The target is the sulfur carrier subunit of molybdopterin synthase from Chloroflexota, with the sequence: MQGDDRAFVTLRLPATLSTFSSGKGQIALRADTIKELLAEVKQQYPQLWERLCDEQGSLRPDVKMFVDNEVITGYQDMELTSGQEVIVLPAITPRS

The starting design is a helical minibinder of 88 residues, with the sequence: QRRRSRKARFLLDIFEMGFEQGNEEAFFDFINVAYRKIREVEGMSPEEIRELIRKLEELERRAENPDRRDAFRRLRRRLERILRRAEQ

Computed backbone of the complex, before any changes:
């Protein structure tokens, strides 16, 4: 028995990160959890992964991630379902 | 009315987070998300749409430069068109 039956998910990137995805503003990935999603990003787009995650695999504090209009607060085991959209945006940065 | 759909809450957060960005490219990343999501306004009541419009009017007035003001104005005008359709 073969076939990747994991959820089909769209990852949408801010313009500042599309360089690390070969100029794509969105990427289609198969993942059943946020943890798997980040692992797929690491596998397929390692430079993007390094911009999103620290060395421990957690999201960096300067990015936010949203699933279907709800912010994700560090839940790596959060389940994904096919058709969901994951949006990456910069965290609020104060002016200097 | 205090009841608010998930989409209306998301949009209010996106407007506010975008407004607070110091970086113009980051600002427009938020605006682009907002504009795309506004096209998916199914399920929002006219009252929720008016709340979004009022928030955008505030941010438009407080905008620091003409490009930001224009971005909020375009979002507001889009919501105003949607509201007119919803009330007909």
């Amino acid at each position: 028995m073969q076939g990747d039956d994991r959820a089909f998910v769209t990852l949408r990137l801010p313009a500042t990160l599309s360089t690390f995805s070969s100029g794509k503003g969105q990427i289609a990935l198969r993942a059943d959890t946020i943890k798997e999603l980040l692992a797929e990003v690491k596998q397929q787009y390692p430079q993007l992964w390094e911009r999103l995650c620290d060395e421990q695999g957690s999201l960096r504090p300067d990015v936010k991630m949203f699933v279907d209009n709800e912010v994700i607060t560090g839940y790596q085991d959060m389940e994904l379902t096919s058709g969901q959209e994951v949006i990456v945006l910069p965290a609020i940065t104060p002016r200097s | 009315q205090r009841r608010r759909s998930r989409k209306a809450r998301f949009l209010l957060d996106i407007f506010e987070m975008g407004f607070e960005q110091g970086n113009e490219e980051a600002f427009f990343d938020f605006i682009n998300v907002a504009y795309r999501k506004i096209r998916e306004v199914e399920g929002m009541s006219p009252e929720e749409i008016r709340e979004l419009i009022r928030k955008l009017e505030e941010l438009e007035r407080r905008a620091e430069n003409p490009d930001r003001r224009d971005a909020f104005r375009r979002l507001r005008r889009r919501l105003e068109r949607i509201l007119r359709r919803a009330e007909q």

The site centres on the target's strands, where F66, I87, L89 and P90 form a hydrophobic surface. Around it lie the target's polar R12, K64, N69, E70 and E85, a loop carrying I92, and the entry to a helix at P14, A15 and T16. The binder meets this site mainly with its first two helices. Each mutant changes the binder alone and is compared with the parent, the best design up to that point. All structures and outcomes here are a model's predictions, plausible but untested by experiment.

## R36Q and E64M

With R36Q and E64M in place, the binder is predicted to underperform the parent. In helix 2, R36 forms a salt bridge with target E85 and lies against target R12 despite their like charges, whereas glutamine only grazes R12. The loop change E64M removes a salt bridge to target R95. Lost charge pairing is a likely cause, though neither change is isolated.

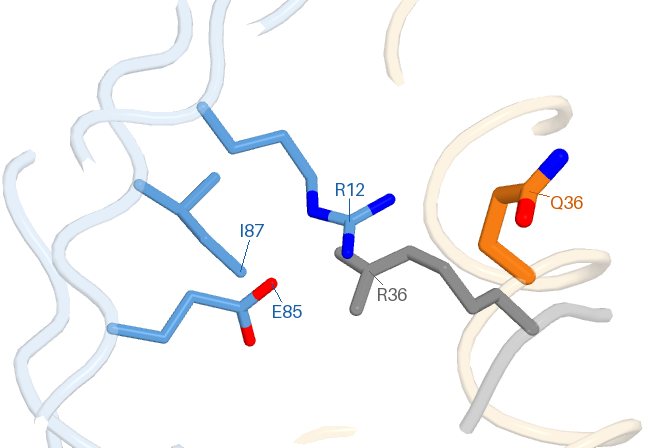
R36Q beside target R12, E85 and I87, with the old side chain in gray, the new one in orange and target residues in blue. Here and below, any dashes link polar atoms that lie close in one sampled model; the text goes by what most predictions agree on, which may be fewer bonds.

## F30Y

After F30Y, predicted binding improves. The ring in helix 2 still rests on target L89 and P90, and tyrosine adds a hydrogen bond to the backbone of P90. Binder I14 also comes against target F66. The hydroxyl probably satisfies a backbone polar group at no cost in packing. This mutant becomes the parent.

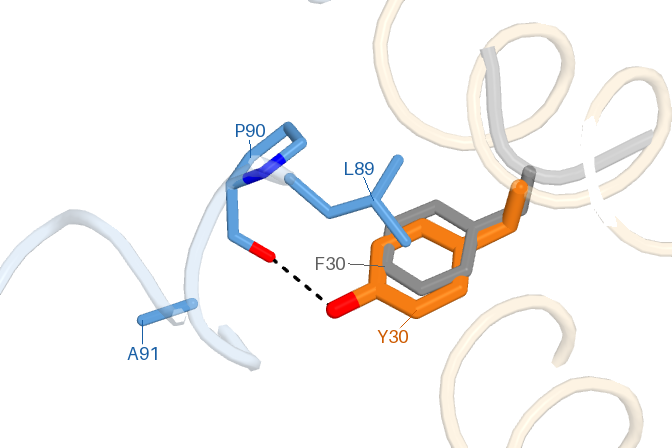
F30Y with target L89, P90 and A91.

## F19L and Y30E

Modelled with the target, the mutant carrying F19L and Y30E seems a far weaker binder, and it cannot be reliably placed. F19 in helix 1 has no lasting target contact, so suspicion falls on Y30E, which would put a negative charge where a ring covers target L89 and P90. An effect of F19L on the binder's fold remains possible.

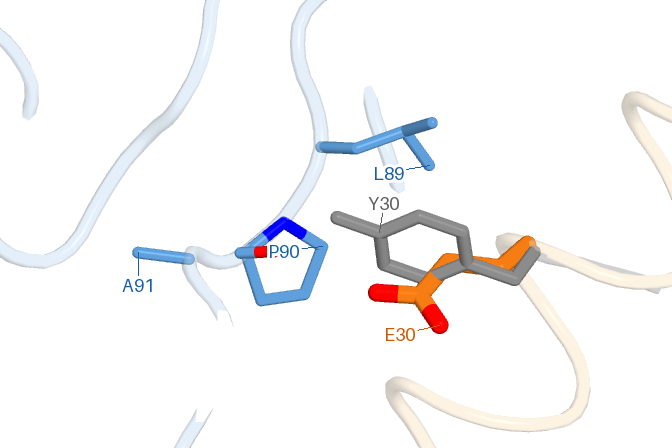
Y30E, laid onto the parent's pose, near target L89, P90 and A91.

## Y30R

Y30R leaves the binder's computed hold on the target far looser. No dependable complex emerges, so new contacts cannot be assigned. Arginine can donate hydrogen bonds, but its flexible, charged side chain presumably cannot replace an aromatic ring against target L89 and P90.

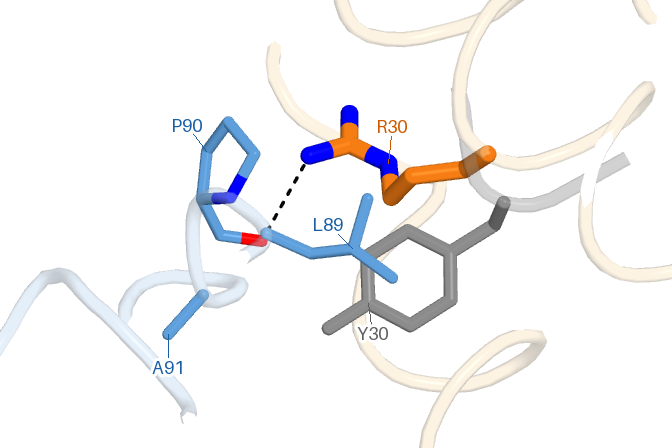
Y30R with target L89, P90 and A91.

## A26V and R36Y

For the mutant with A26V and R36Y, predicted affinity rises. Both changes lie in helix 2. Valine keeps alanine's contact with target P90, while tyrosine lies against target R12 and E85 and hydrogen bonds to each. Binder Q21 gains a hydrogen bond to the backbone of target I92, as binder M17 loses its contact with that residue. Relief of the repulsion near target R12 may help, as may valine's greater bulk. The two changes are carried forward together.

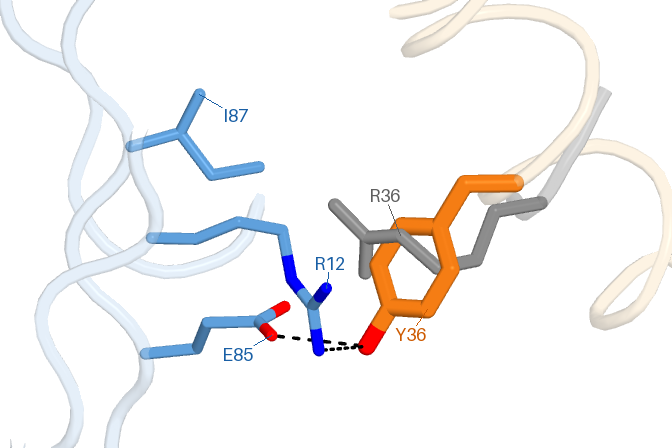
R36Y with target R12, E85 and I87.

## Q21L and E25V

With Q21L and E25V, the binder is expected to fall far short of the parent. In the loop after helix 1, leucine touches target I92 but cannot make glutamine's hydrogen bond to its backbone. Binder position 25 only brushes target T16 before and after, and binder I14 leaves target F66. Nonpolar contact may be a poor substitute for that hydrogen bond, although valine could also destabilise helix 2.

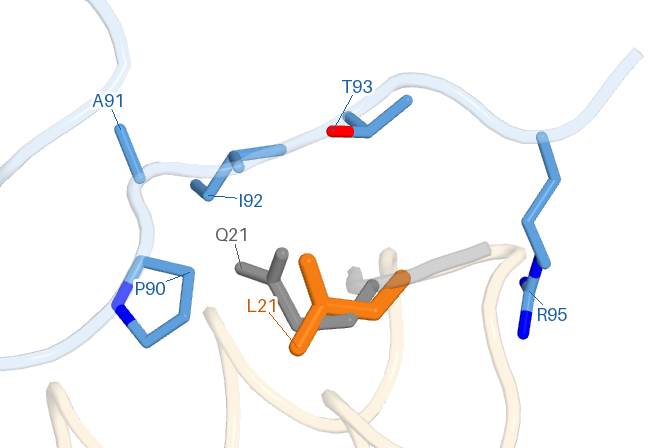
Q21L near target P90, A91, I92, T93 and R95.

## D29T and Y30R

Following D29T and Y30R, modelled binding is greatly reduced, and the binder's placement becomes uncertain. In the parent, D29 of helix 2 hydrogen bonds to the backbone of target A15 and T16 and to the T16 side chain. Since Y30R alone causes a large predicted loss, this mutant says little about threonine.

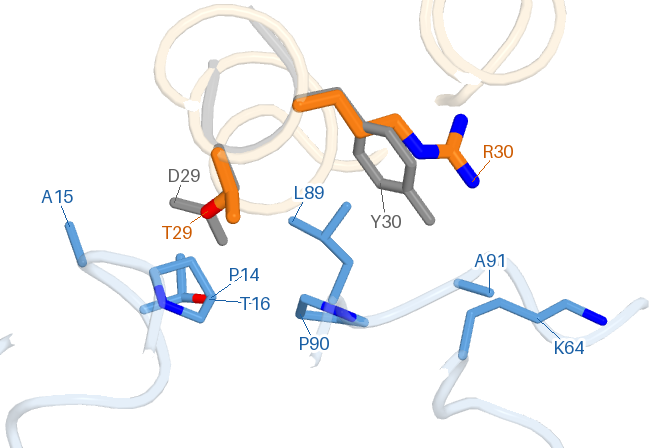
D29T and Y30R, laid onto the parent's pose, near target P14, A15, T16, L89 and P90.

## E20M and Y36N

The mutant combining E20M and Y36N appears in the model to be a weaker binder. Methionine in helix 1 reaches target I92, where the parent's glutamate has no stable contact. Asparagine, however, loses tyrosine's interactions with target R12 and E85. It is probably too short to reach them, and the added packing does not seem to compensate.

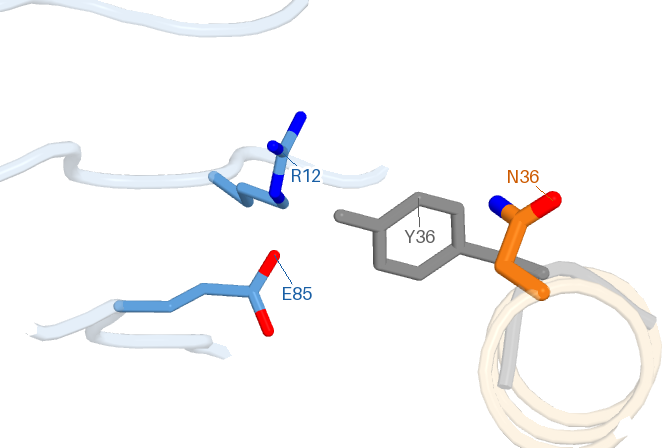
Y36N with target R12 and E85.

## F10R and E25R

Together, F10R and E25R greatly loosen the predicted grip on the target, leaving no trustworthy bound arrangement. In the parent, F10 of helix 1 sits against target F66 and N69, while E25 scarcely meets target T16. Replacing a packed ring with a charge is the likelier cause, but the changes are not separated.

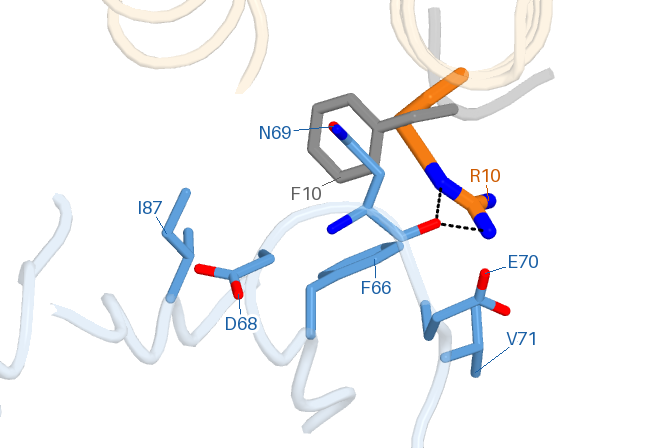
F10R among target F66, D68, N69, E70 and I87.

## Q21I and D29A

With Q21I and D29A, computed affinity falls steeply. Isoleucine contacts target I92 without the hydrogen bond to its backbone. Alanine gives up aspartate's bonds to target A15 and T16 and only skims target P14 and L89. Binder E25 settles against target T16, but this apparently does little to offset the lost polar anchors.

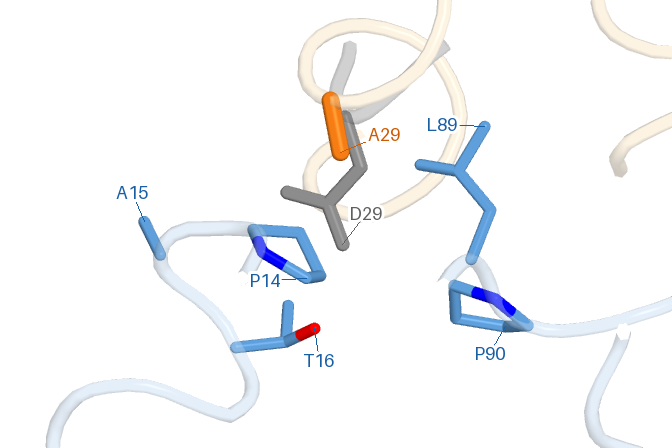
D29A with target P14, A15, T16, L89 and P90.

## F10G and D29N

F10G and D29N are predicted to weaken affinity severely, and the model finds no convincing complex. Glycine removes the ring that meets target F66 and may destabilise helix 1. Asparagine keeps aspartate's shape but loses the negative charge that generally suits the start of a helix, as at target A15 and T16. Either could account for the result.

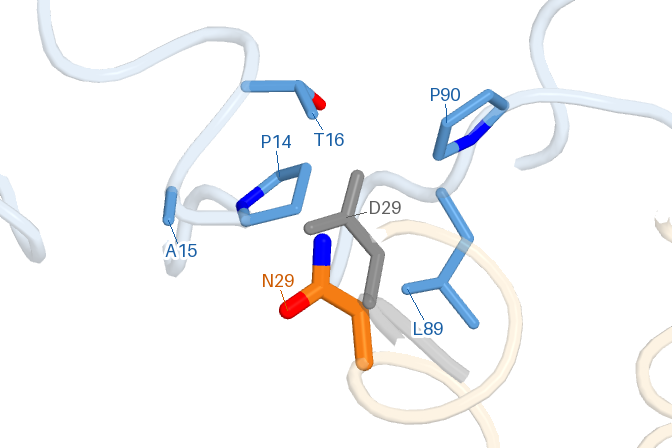
D29N with target P14, A15, T16, L89 and P90.

## E20D and E25Q

Carrying E20D and E25Q, the binder is predicted to roughly match the parent, which is retained. Neither acid at binder position 20 engages the target consistently, and glutamine at 25 grazes target T16 just as glutamate does. These peripheral positions seem to tolerate conservative changes.

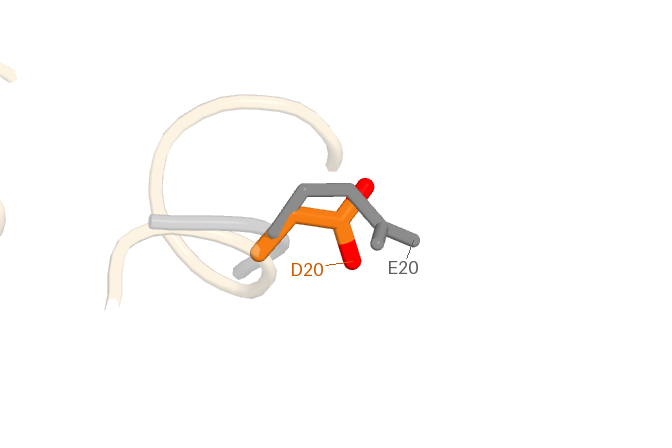
E20D, with no target residue close enough to be drawn.

## E20L and K37A

After E20L and K37A, expected binding is much reduced. K37 in helix 2 hydrogen bonds to target N69 and pairs with target E85, whereas alanine keeps only a faint contact with N69. Leucine reaches target I92, but binder Q21 loses its hydrogen bond there. The polar losses plausibly outweigh the new packing.

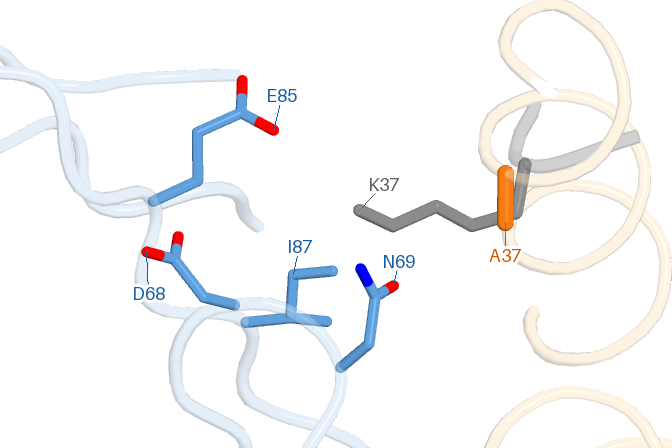
K37A with target D68, N69, E85 and I87.

## R6M and M17E

In the modelled complex, R6M and M17E make a seemingly weaker binder. Both lie in helix 1. R6M forfeits a salt bridge to target E70, and M17E trades packing against target K64 and F66 for a salt bridge to K64. Binder Q21 also loses its bond to target I92, and binder K37 its pairing with target E85, so the cost may be spread across the interface.

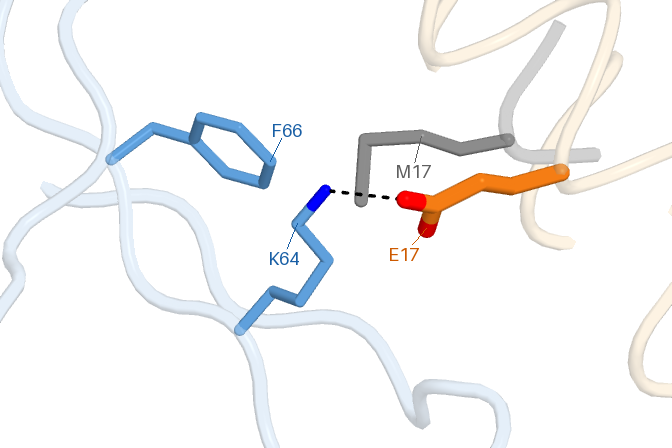
M17E with target K64 and F66.

## D29E and Y36F

D29E and Y36F leave the predicted hold far looser. Glutamate still bonds to the backbone of target A15 but loses target T16, suggesting that length matters even when charge is kept. Phenylalanine, lacking the hydroxyl, loses the hydrogen bonds to target R12 and E85 and nearly all the packing there. The bond from binder Q21 to target I92 also disappears. How the loss divides between the changes is unknown.

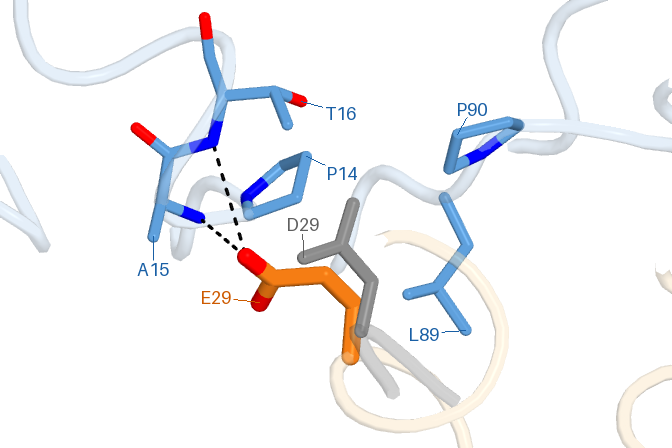
D29E with target P14, A15, T16, L89 and P90.

## V33M and E58R

For the mutant with V33M and E58R, modelled affinity rises. In helix 2, methionine keeps valine's contacts with target I87 and L89 and extends to target R12 and P14. Binder F10 gains target I87, while binder I14 loses target F66. Position 58 in helix 3 has no persistent target contact in either form, so fuller packing by methionine is the likelier explanation, though it is not isolated. Both changes pass into the parent.

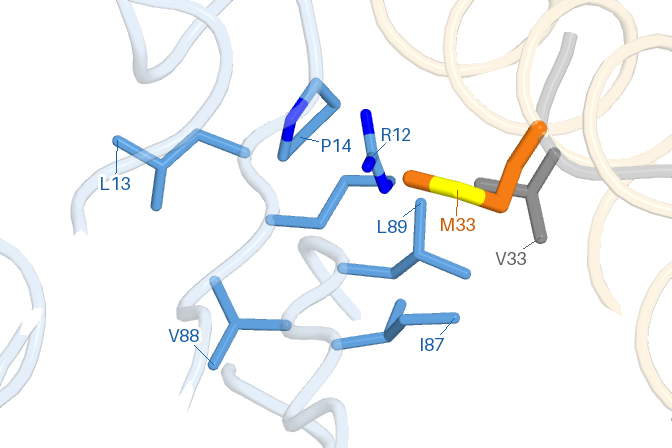
V33M among target R12, P14, I87 and L89.

## R9N

R9N leaves predicted affinity about as it is, and the parent is kept. Helix 1 loses a salt bridge to target E70, while binder E64 gains one to target R95. That gain, or the pairing of binder R6 with target E70, may cushion the loss.

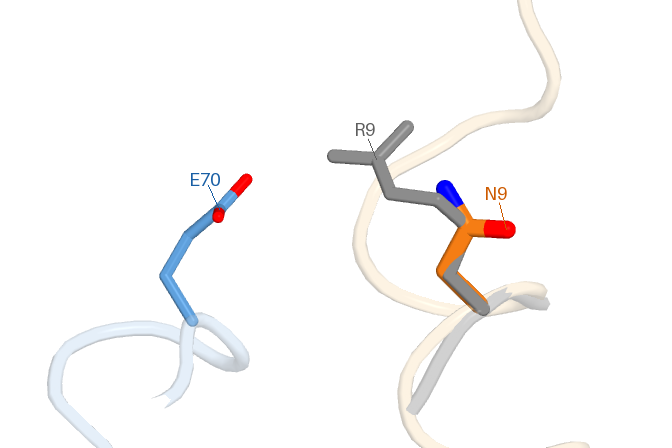
R9N beside target E70.

## F19Y and G22E

With F19Y and G22E in place, the binder is computed to be about level with the parent, and neither change is kept. Binder position 19 remains without a regular target contact. In the adjoining loop, a glancing contact with target P94 gives way to one with target R95. Binder F10 slips off target I87 at no evident cost.

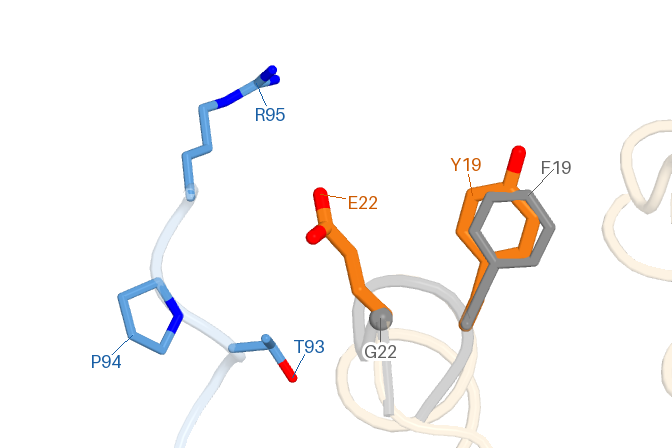
G22E and F19Y near target T93, P94 and R95.

## The resulting interface

The best design carries A26V, F30Y, V33M, R36Y and E58R and is predicted to bind far better than the start, through a confidently modelled interface. Its sequence is: QRRRSRKARFLLDIFEMGFEQGNEEVFFDYINMAYYKIREVEGMSPEEIRELIRKLERLERRAENPDRRDAFRRLRRRLERILRRAEQ

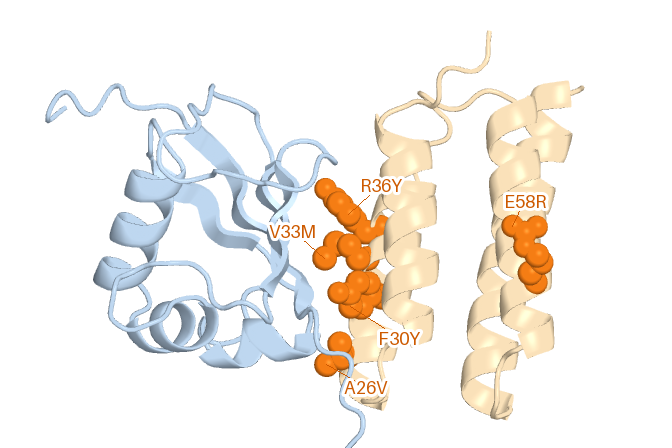
The whole final complex, with the target in pale blue, the binder in pale orange and the side chains that differ from the start as orange spheres.

The predictions favor a binder that covers the target's hydrophobic strands with nonpolar side chains. Binder F10 and M17 meet target F66, binder V26 meets target P90, and the long, flexible M33 spans target R12, P14, I87 and L89. The clearest preference, supported by single changes, is for tyrosine at binder position 30, which combines ring packing with a hydrogen bond to the target backbone.

Around this core, the predictions favor polar side chains of suitable reach, although the evidence comes from paired changes. These are binder D29 at target A15 and T16, binder Q21 at the backbone of target I92, binder Y36 at target R12 and E85, binder K37 at target N69 and E85, and probably binder R6 opposite target E70. They argue against placing charges at binder positions 10, 17 and 30, altering the aspartate at 29, and exchanging these hydrogen bonds and salt bridges for nonpolar contact at the rim.